Nanobody recognition of a Lachnospiraceae stage 0 sporulation protein A homolog

An exposed strand edge flanked by helices asks several things of a binder at once. Its backbone needs hydrogen-bond partners, the hydrophobic side chains beside it need cover, and the charges around the rim need compatible neighbours. The target here, a stage 0 sporulation protein A homolog from Lachnospiraceae, presents such a site.

Target sequence, possibly a single domain of the protein: MKKILLIDDNINFLKPLSNLLQKNFDVYMATGVKEAIQILESIHIDMICSDYFMGDGTGLDIIKKVNSLNICIPFIILSGLEDPELIQEVESCHAIFLNKTNPELLSKLCTIGYSE

Starting nanobody: QVQLVESGGGLVQAGGSLRLSCAASGRTSSIKSMGWFRQAPGKEREFVAAIRWSGDDTYYADSVKGRFTISRDNAKNTVYLQMNSLKPEDTAVYYCAAIDVGTSVTISPELYDYWGQGTQVTVSS

Modelled complex:
Amino acid sequence: MKKILLIDDNINFLKPLSNLLQKNFDVYMATGVKEAIQILESIHIDMICSDYFMGDGTGLDIIKKVNSLNICIPFIILSGLEDPELIQEVESCHAIFLNKTNPELLSKLCTIGYSE
Amino acid sequence: QVQLVESGGGLVQAGGSLRLSCAASGRTSSIKSMGWFRQAPGKEREFVAAIRWSGDDTYYADSVKGRFTISRDNAKNTVYLQMNSLKPEDTAVYYCAAIDVGTSVTISPELYDYWGQGTQVTVSS
């Protein structure tokens, strides 16, 4: 199965999403930017799905690190709000924006992860 | 609903070896992964190693890579930590932990659902 890294400091969102995704992915979890980077430096990851605002930084900090490591994998930013300025910033970094409340979130993540 | 009991700790000279065991009991069929953490006096609990309950995926902290090996025996519901080339800085209480949701390996202690009582490892110089 593809390896997905889920990053969110809200455990009450992170763990239920991990449970739903485990049917289609080998799920790895981090609660912030520092932990995410530690995993990315040590484990092969096929797809990243990150919250934007976290206690120790943003999803953009992770994008910058991924680029510096020459990791070329799908990168999704999740947010609860569809802020046009945030969406534009995320897409200018070649990442995909998805809304946390999208009822098709799981199917969209599976499509992105397994698209060929 | 899962109980974890560590054993195998003790006193050992630098350069020596120990093997820790973590026996799981209760509703063990729900376990997805297990890991080892350690905590030295006055320090935060830190990740050591983790293993996925199915498959061969293992992950190690950089400080122990090449010296420690995590393994499992699913028939005994037991995870092992073989610790070789021990150093004084490996001195800590070692904790076993388990996750029963998701198929994840994580370094984040707050994501682990069950914890053992800990076993003391002391490495003398």

Residues are numbered sequentially along each chain, not by an antibody scheme. The nanobody's CDR3 loop runs along target strand residues V27 to M29 and reaches the helix bearing I11, L14 and K15, while CDR2 lies near target K3, D26 and I43. All structures and binding effects described here are computed predictions, not laboratory measurements. Each design is made from, and compared with, the best so far, called the parent sequence.

Design 1. The CDR3 edit S104->P is predicted to diminish binding. Serine forms a backbone hydrogen bond with the backbone of target V27 and rests against Y28, whereas the proline variant cannot be placed reliably. Proline lacks an amide hydrogen and restricts the backbone, either of which could upset this pairing.

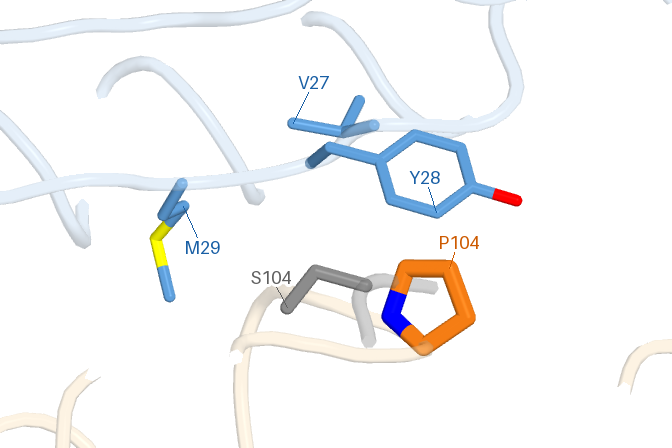
S104->P beside target V27, Y28 and M29, with the old side chain in gray, the new one in orange and target residues in blue. Throughout, dashed lines are the polar contacts of just the one model drawn; the text counts only contacts that most of the models share.

Design 2. E110->M leaves predicted binding about the same. Glutamate lies against target I11 and hydrogen-bonds to T31, but sits near the like charge of E35. Methionine only grazes I11, and binder R52 and G102 lose their contacts with target D26 and Q22. Relief of repulsion may offset these losses. The parent sequence stays.

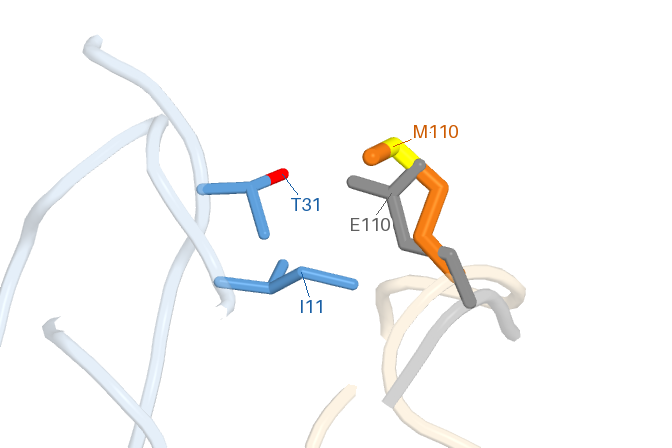
E110->M with target I11 and T31.

Design 3. The calculation disfavors D57->P together with S104->R. In the parent sequence, D57 of CDR2 forms a salt bridge with target K3, and S104 pairs with the strand edge. No dependable complex emerges after the edits, so the harm cannot be assigned to either one.

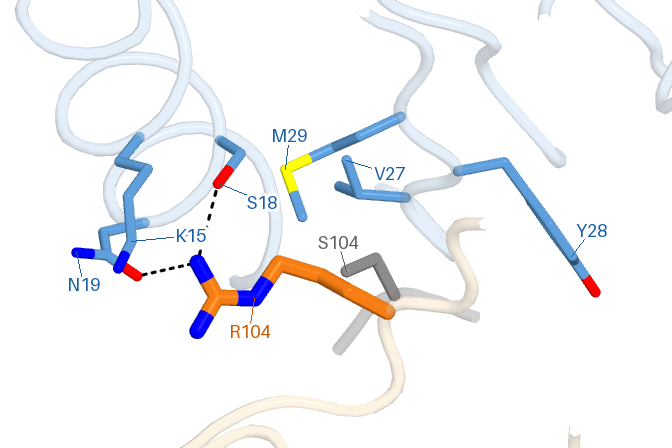
S104->R with target K15, S18, N19 and V27 to M29.

Design 4. T103->N with D113->Q makes little difference to the calculation, and neither edit is kept. Threonine's hydrogen bond to the target V27 backbone gives way to glancing contacts, and glutamine only brushes target K15, where aspartate forms a salt bridge. The contacts do not explain why these losses cost so little.

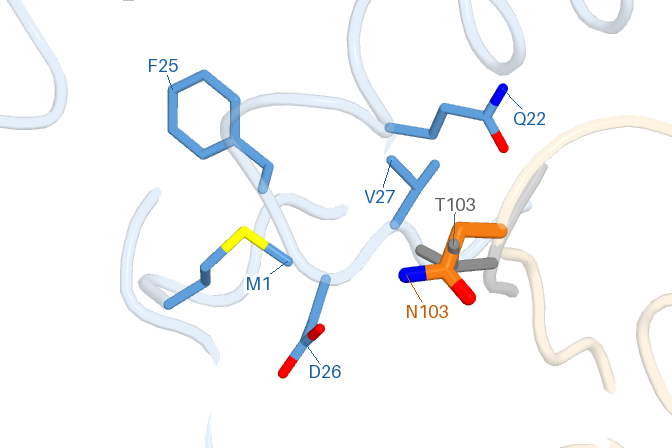
T103->N with target M1, Q22, F25, D26 and V27.

Design 5. Combining S104->N and L111->Y is predicted to diminish binding. Leucine nestles among target I11, L14, K15, M29 and T31, while its backbone hydrogen-bonds to K15. The variant has no trustworthy placement. Tyrosine may be too large for this patch, or asparagine may disturb the strand pairing.

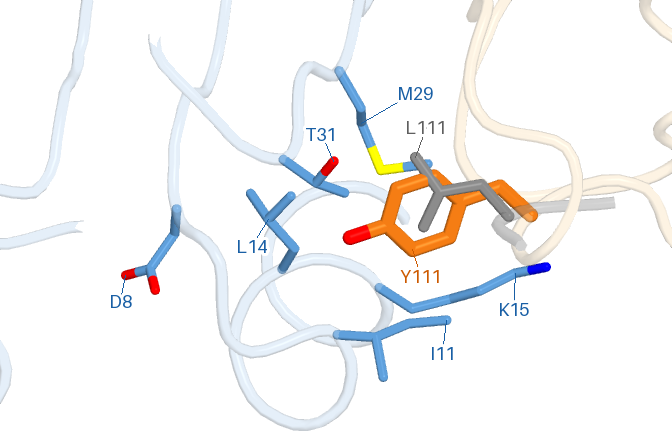
L111->Y with target D8, I11, L14, K15, M29 and T31.

Design 6. Combining S104->G and E110->L is predicted to boost binding, and this design becomes the parent sequence. Glycine gives up serine's contacts for a light touch on target V27 and M29. Leucine skims target I11 and T31, without glutamate's hydrogen bond or its charge near E35. Binder G102 also loses its bond to target Q22. Greater backbone freedom or reduced repulsion could account for the gain, but neither edit is tested alone.

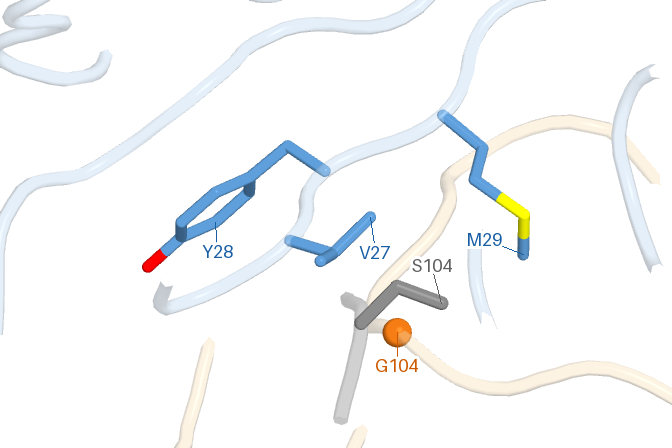
S104->G with target V27, Y28 and M29.

Design 7. V101->I is favored by the calculation and carried forward. In the current parent sequence, valine leans on target K15. Isoleucine keeps that contact and adds a backbone hydrogen bond to the same lysine, suggesting that the larger side chain settles the loop against the helix.

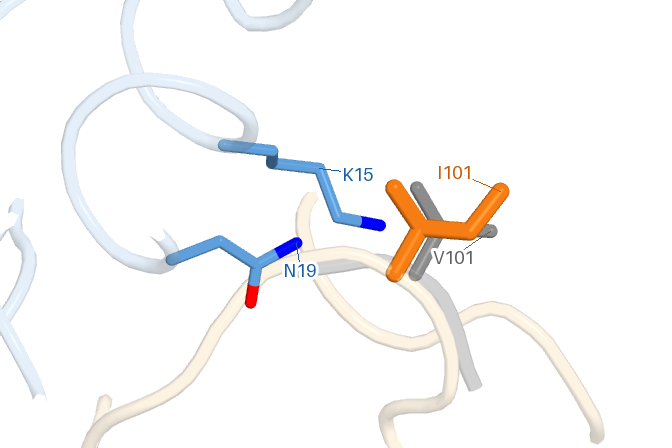
V101->I with target K15 and N19.

Design 8. With S108->N, predicted binding diminishes. Asparagine retains serine's hydrogen bonds to target T31 and E35 and presses against E35, but the nanobody shifts. Binder V105 loses its backbone pairing with target V27 and M29, and binder T106 leaves M29. Target K3 gains a salt bridge with binder D57 but also comes near the positive binder R52. The longer side chain probably fits only by moving the wider interface.

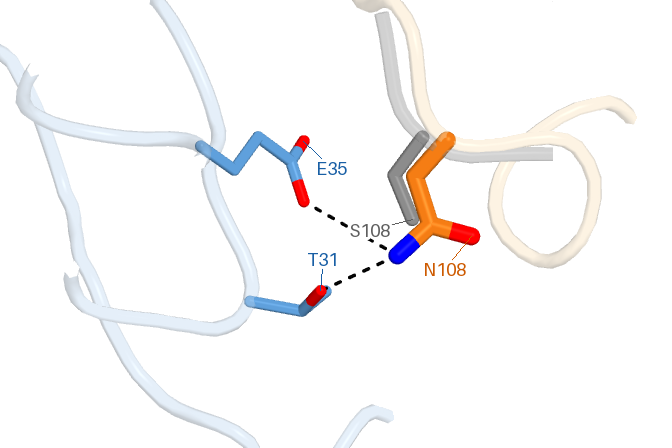
S108->N with target T31 and E35.

Design 9. The calculation disfavors G104->F. Where glycine makes scant contact, phenylalanine lies against target S18, N19, V27 and M29, and binder T103 gains a backbone hydrogen bond to target Q22. These added contacts do not explain the result; the loop may pay a conformational price for housing the ring.

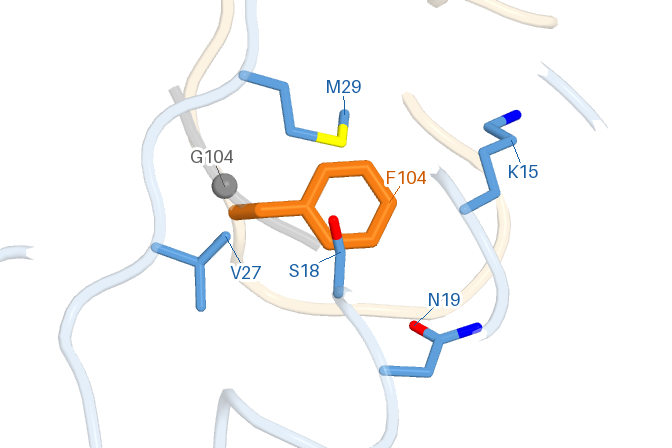
G104->F with target K15, S18, N19, V27 and M29.

Design 10. R52->G with D100->N is predicted to boost binding greatly, and both edits enter the parent sequence. Glycine abandons arginine's salt bridge to target D26, while asparagine grazes target K15 from a position that had no steady contact. The nanobody shifts: its D57 gains a salt bridge to target K3 and takes over contact with I43 from binder Y59. Binder I101 reaches target S18, and binder V105 loses its strand pairing. Removing a bulky side chain or a charge may permit better overall seating, though the two contributions cannot be separated.

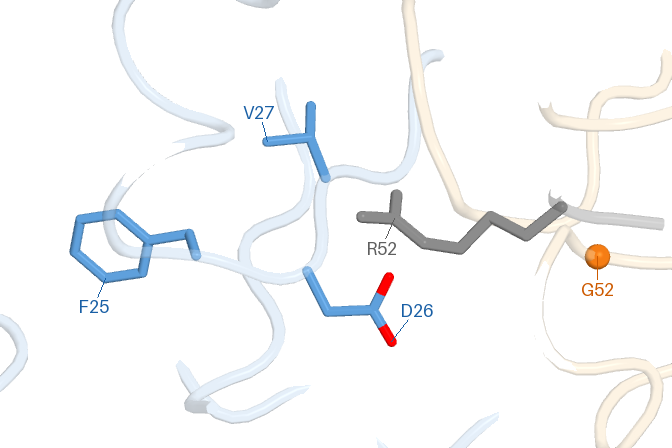
R52->G with target F25, D26 and V27.

Design 11. G104->A with I107->V is strongly disfavored. Glycine now pairs with the backbone of target V27, and alanine preserves that bond while adding contact with Y28. At binder position 107, contact moves from target Q38 to E35, and binder D57 leaves target I43. Such modest changes hardly explain so large a penalty, although the loop may need a backbone geometry that suits glycine.

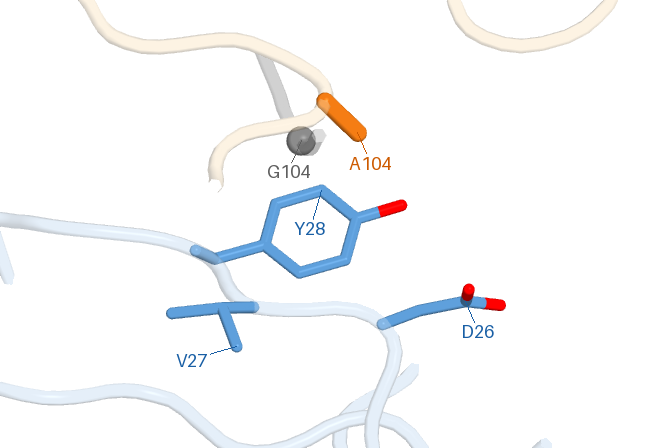
G104->A with target D26, V27 and Y28.

Design 12. L111->I is predicted to diminish binding. Isoleucine keeps the backbone bond to target K15 and still meets L14, M29 and T31, but no longer packs against I11 or K15. Binder D57 trades target K3 and I43 for Y28, and new contacts from binder T106 and I107 do not compensate. Branching closer to the backbone appears to cover this patch less well.

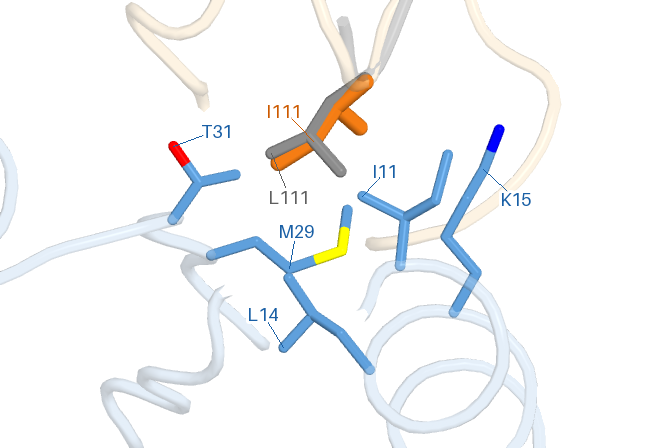
L111->I with target I11, L14, K15, M29 and T31.

Design 13. The pair G102->D and L110->F sharply diminishes predicted binding. In the parent sequence, the glycine backbone bonds to target Q22 and leucine rests on target I11. The variant finds no credible binding arrangement. A new charge beside the helix or excess bulk at I11 could be responsible.

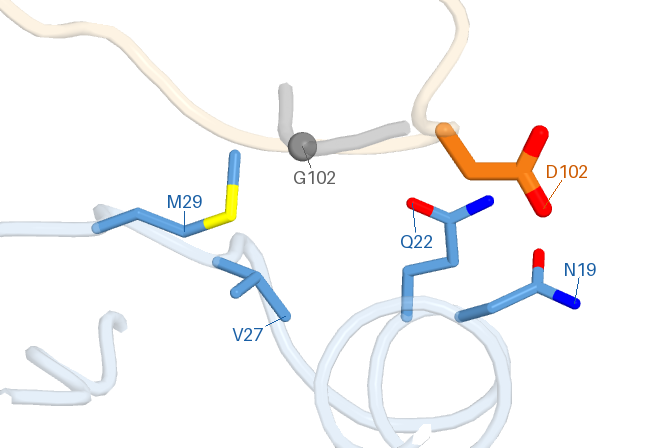
G102->D, laid onto the earlier design's pose, with target N19, Q22, V27 and M29.

Design 14. G104->M is heavily disfavored by the calculation. Glycine's backbone pairing with target V27 gives way to a complex too uncertain to interpret. As with phenylalanine, the edit stands alone, supporting the inference that this position accommodates large side chains poorly, even flexible ones.

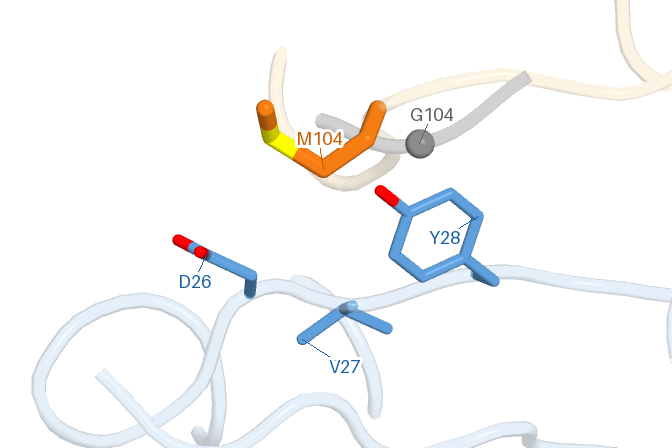
G104->M with target D26, V27 and Y28.

Design 15. Together, K32->V in CDR1 and L111->V are predicted to diminish binding greatly. The first removes only a faint contact with target Q22. The second keeps the backbone bond to target K15 but shrinks leucine's broad packing to M29 alone. Binder D57 also loses target K3 and I43, although binder I107 and S108 gain contacts. Poorer hydrophobic cover is a plausible cause, but the CDR1 edit may contribute.

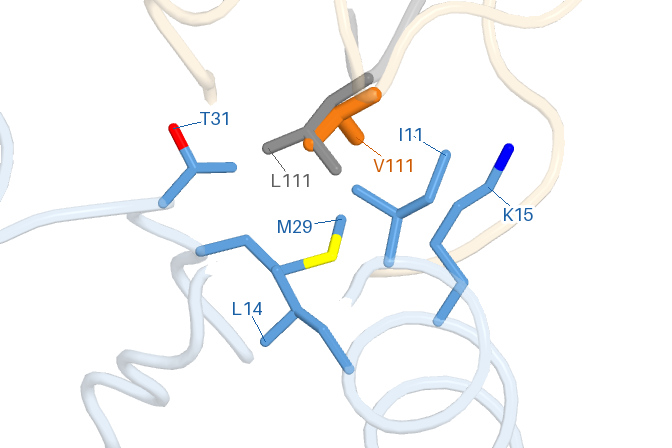
L111->V with target I11, L14, K15, M29 and T31.

Design 16. Y59->N with I101->S is strongly disfavored by the calculation. Asparagine replaces tyrosine's packing against target Q38 and S42 with hydrogen bonds. Serine merely skims target N19 and Q22, whereas isoleucine covers K15, S18 and N19. Binder D57 gains contact with target Y28. Both edits exchange a substantial side chain for a smaller polar one, and exposed hydrogen bonds, competing with water, may not repay the lost packing.

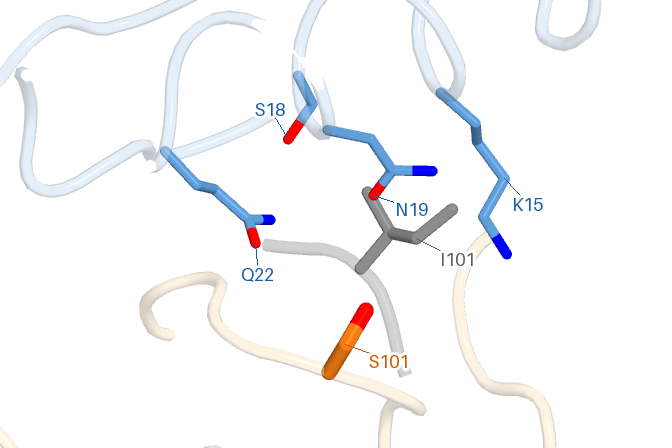
I101->S with target K15, S18, N19 and Q22.

The best overall is design 10, which carries R52->G, D100->N, V101->I, S104->G and E110->L. The calculation favors it far above the starting nanobody and models its interface with confidence.

Final sequence: QVQLVESGGGLVQAGGSLRLSCAASGRTSSIKSMGWFRQAPGKEREFVAAIGWSGDDTYYADSVKGRFTISRDNAKNTVYLQMNSLKPEDTAVYYCAAINIGTGVTISPLLYDYWGQGTQVTVSS

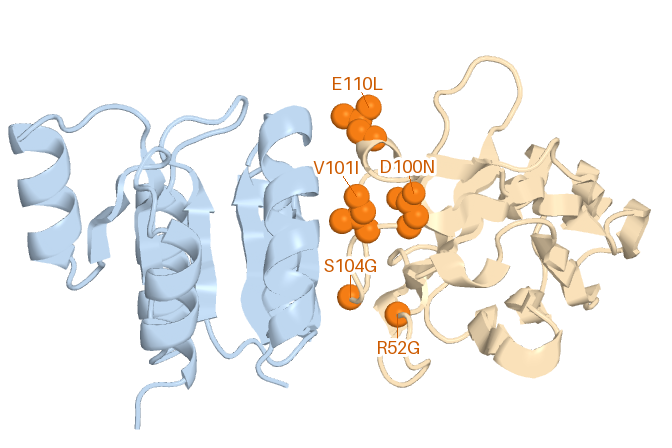
The whole final complex, with the target in pale blue, the binder in pale orange and side chains that differ from the start as orange spheres.

The predictions favor a binder that meets the strand edge mainly with backbone and covers the neighbouring helix with aliphatic side chains. Binder T103 and G104 pair with target V27, while binder G102 bonds to target Q22. Leucine at binder position 111 spans the patch around target I11, L14 and M29, supported by leucine at 110 and isoleucine at 101. Around the rim, binder D57 and D113 meet target K3 and K15, binder S108 bonds to target E35, and binder Y59 lies against target Q38 and S42. Not every salt bridge is needed: the best design gives up the one at binder position 52.

The predictions argue against bulk at binder position 104, a beta-branched residue at 111 and lengthening serine 108 to asparagine. With less certainty, because the edits come in pairs, they also discourage a negative charge at 102 or 110 and small polar replacements at 59 and 101.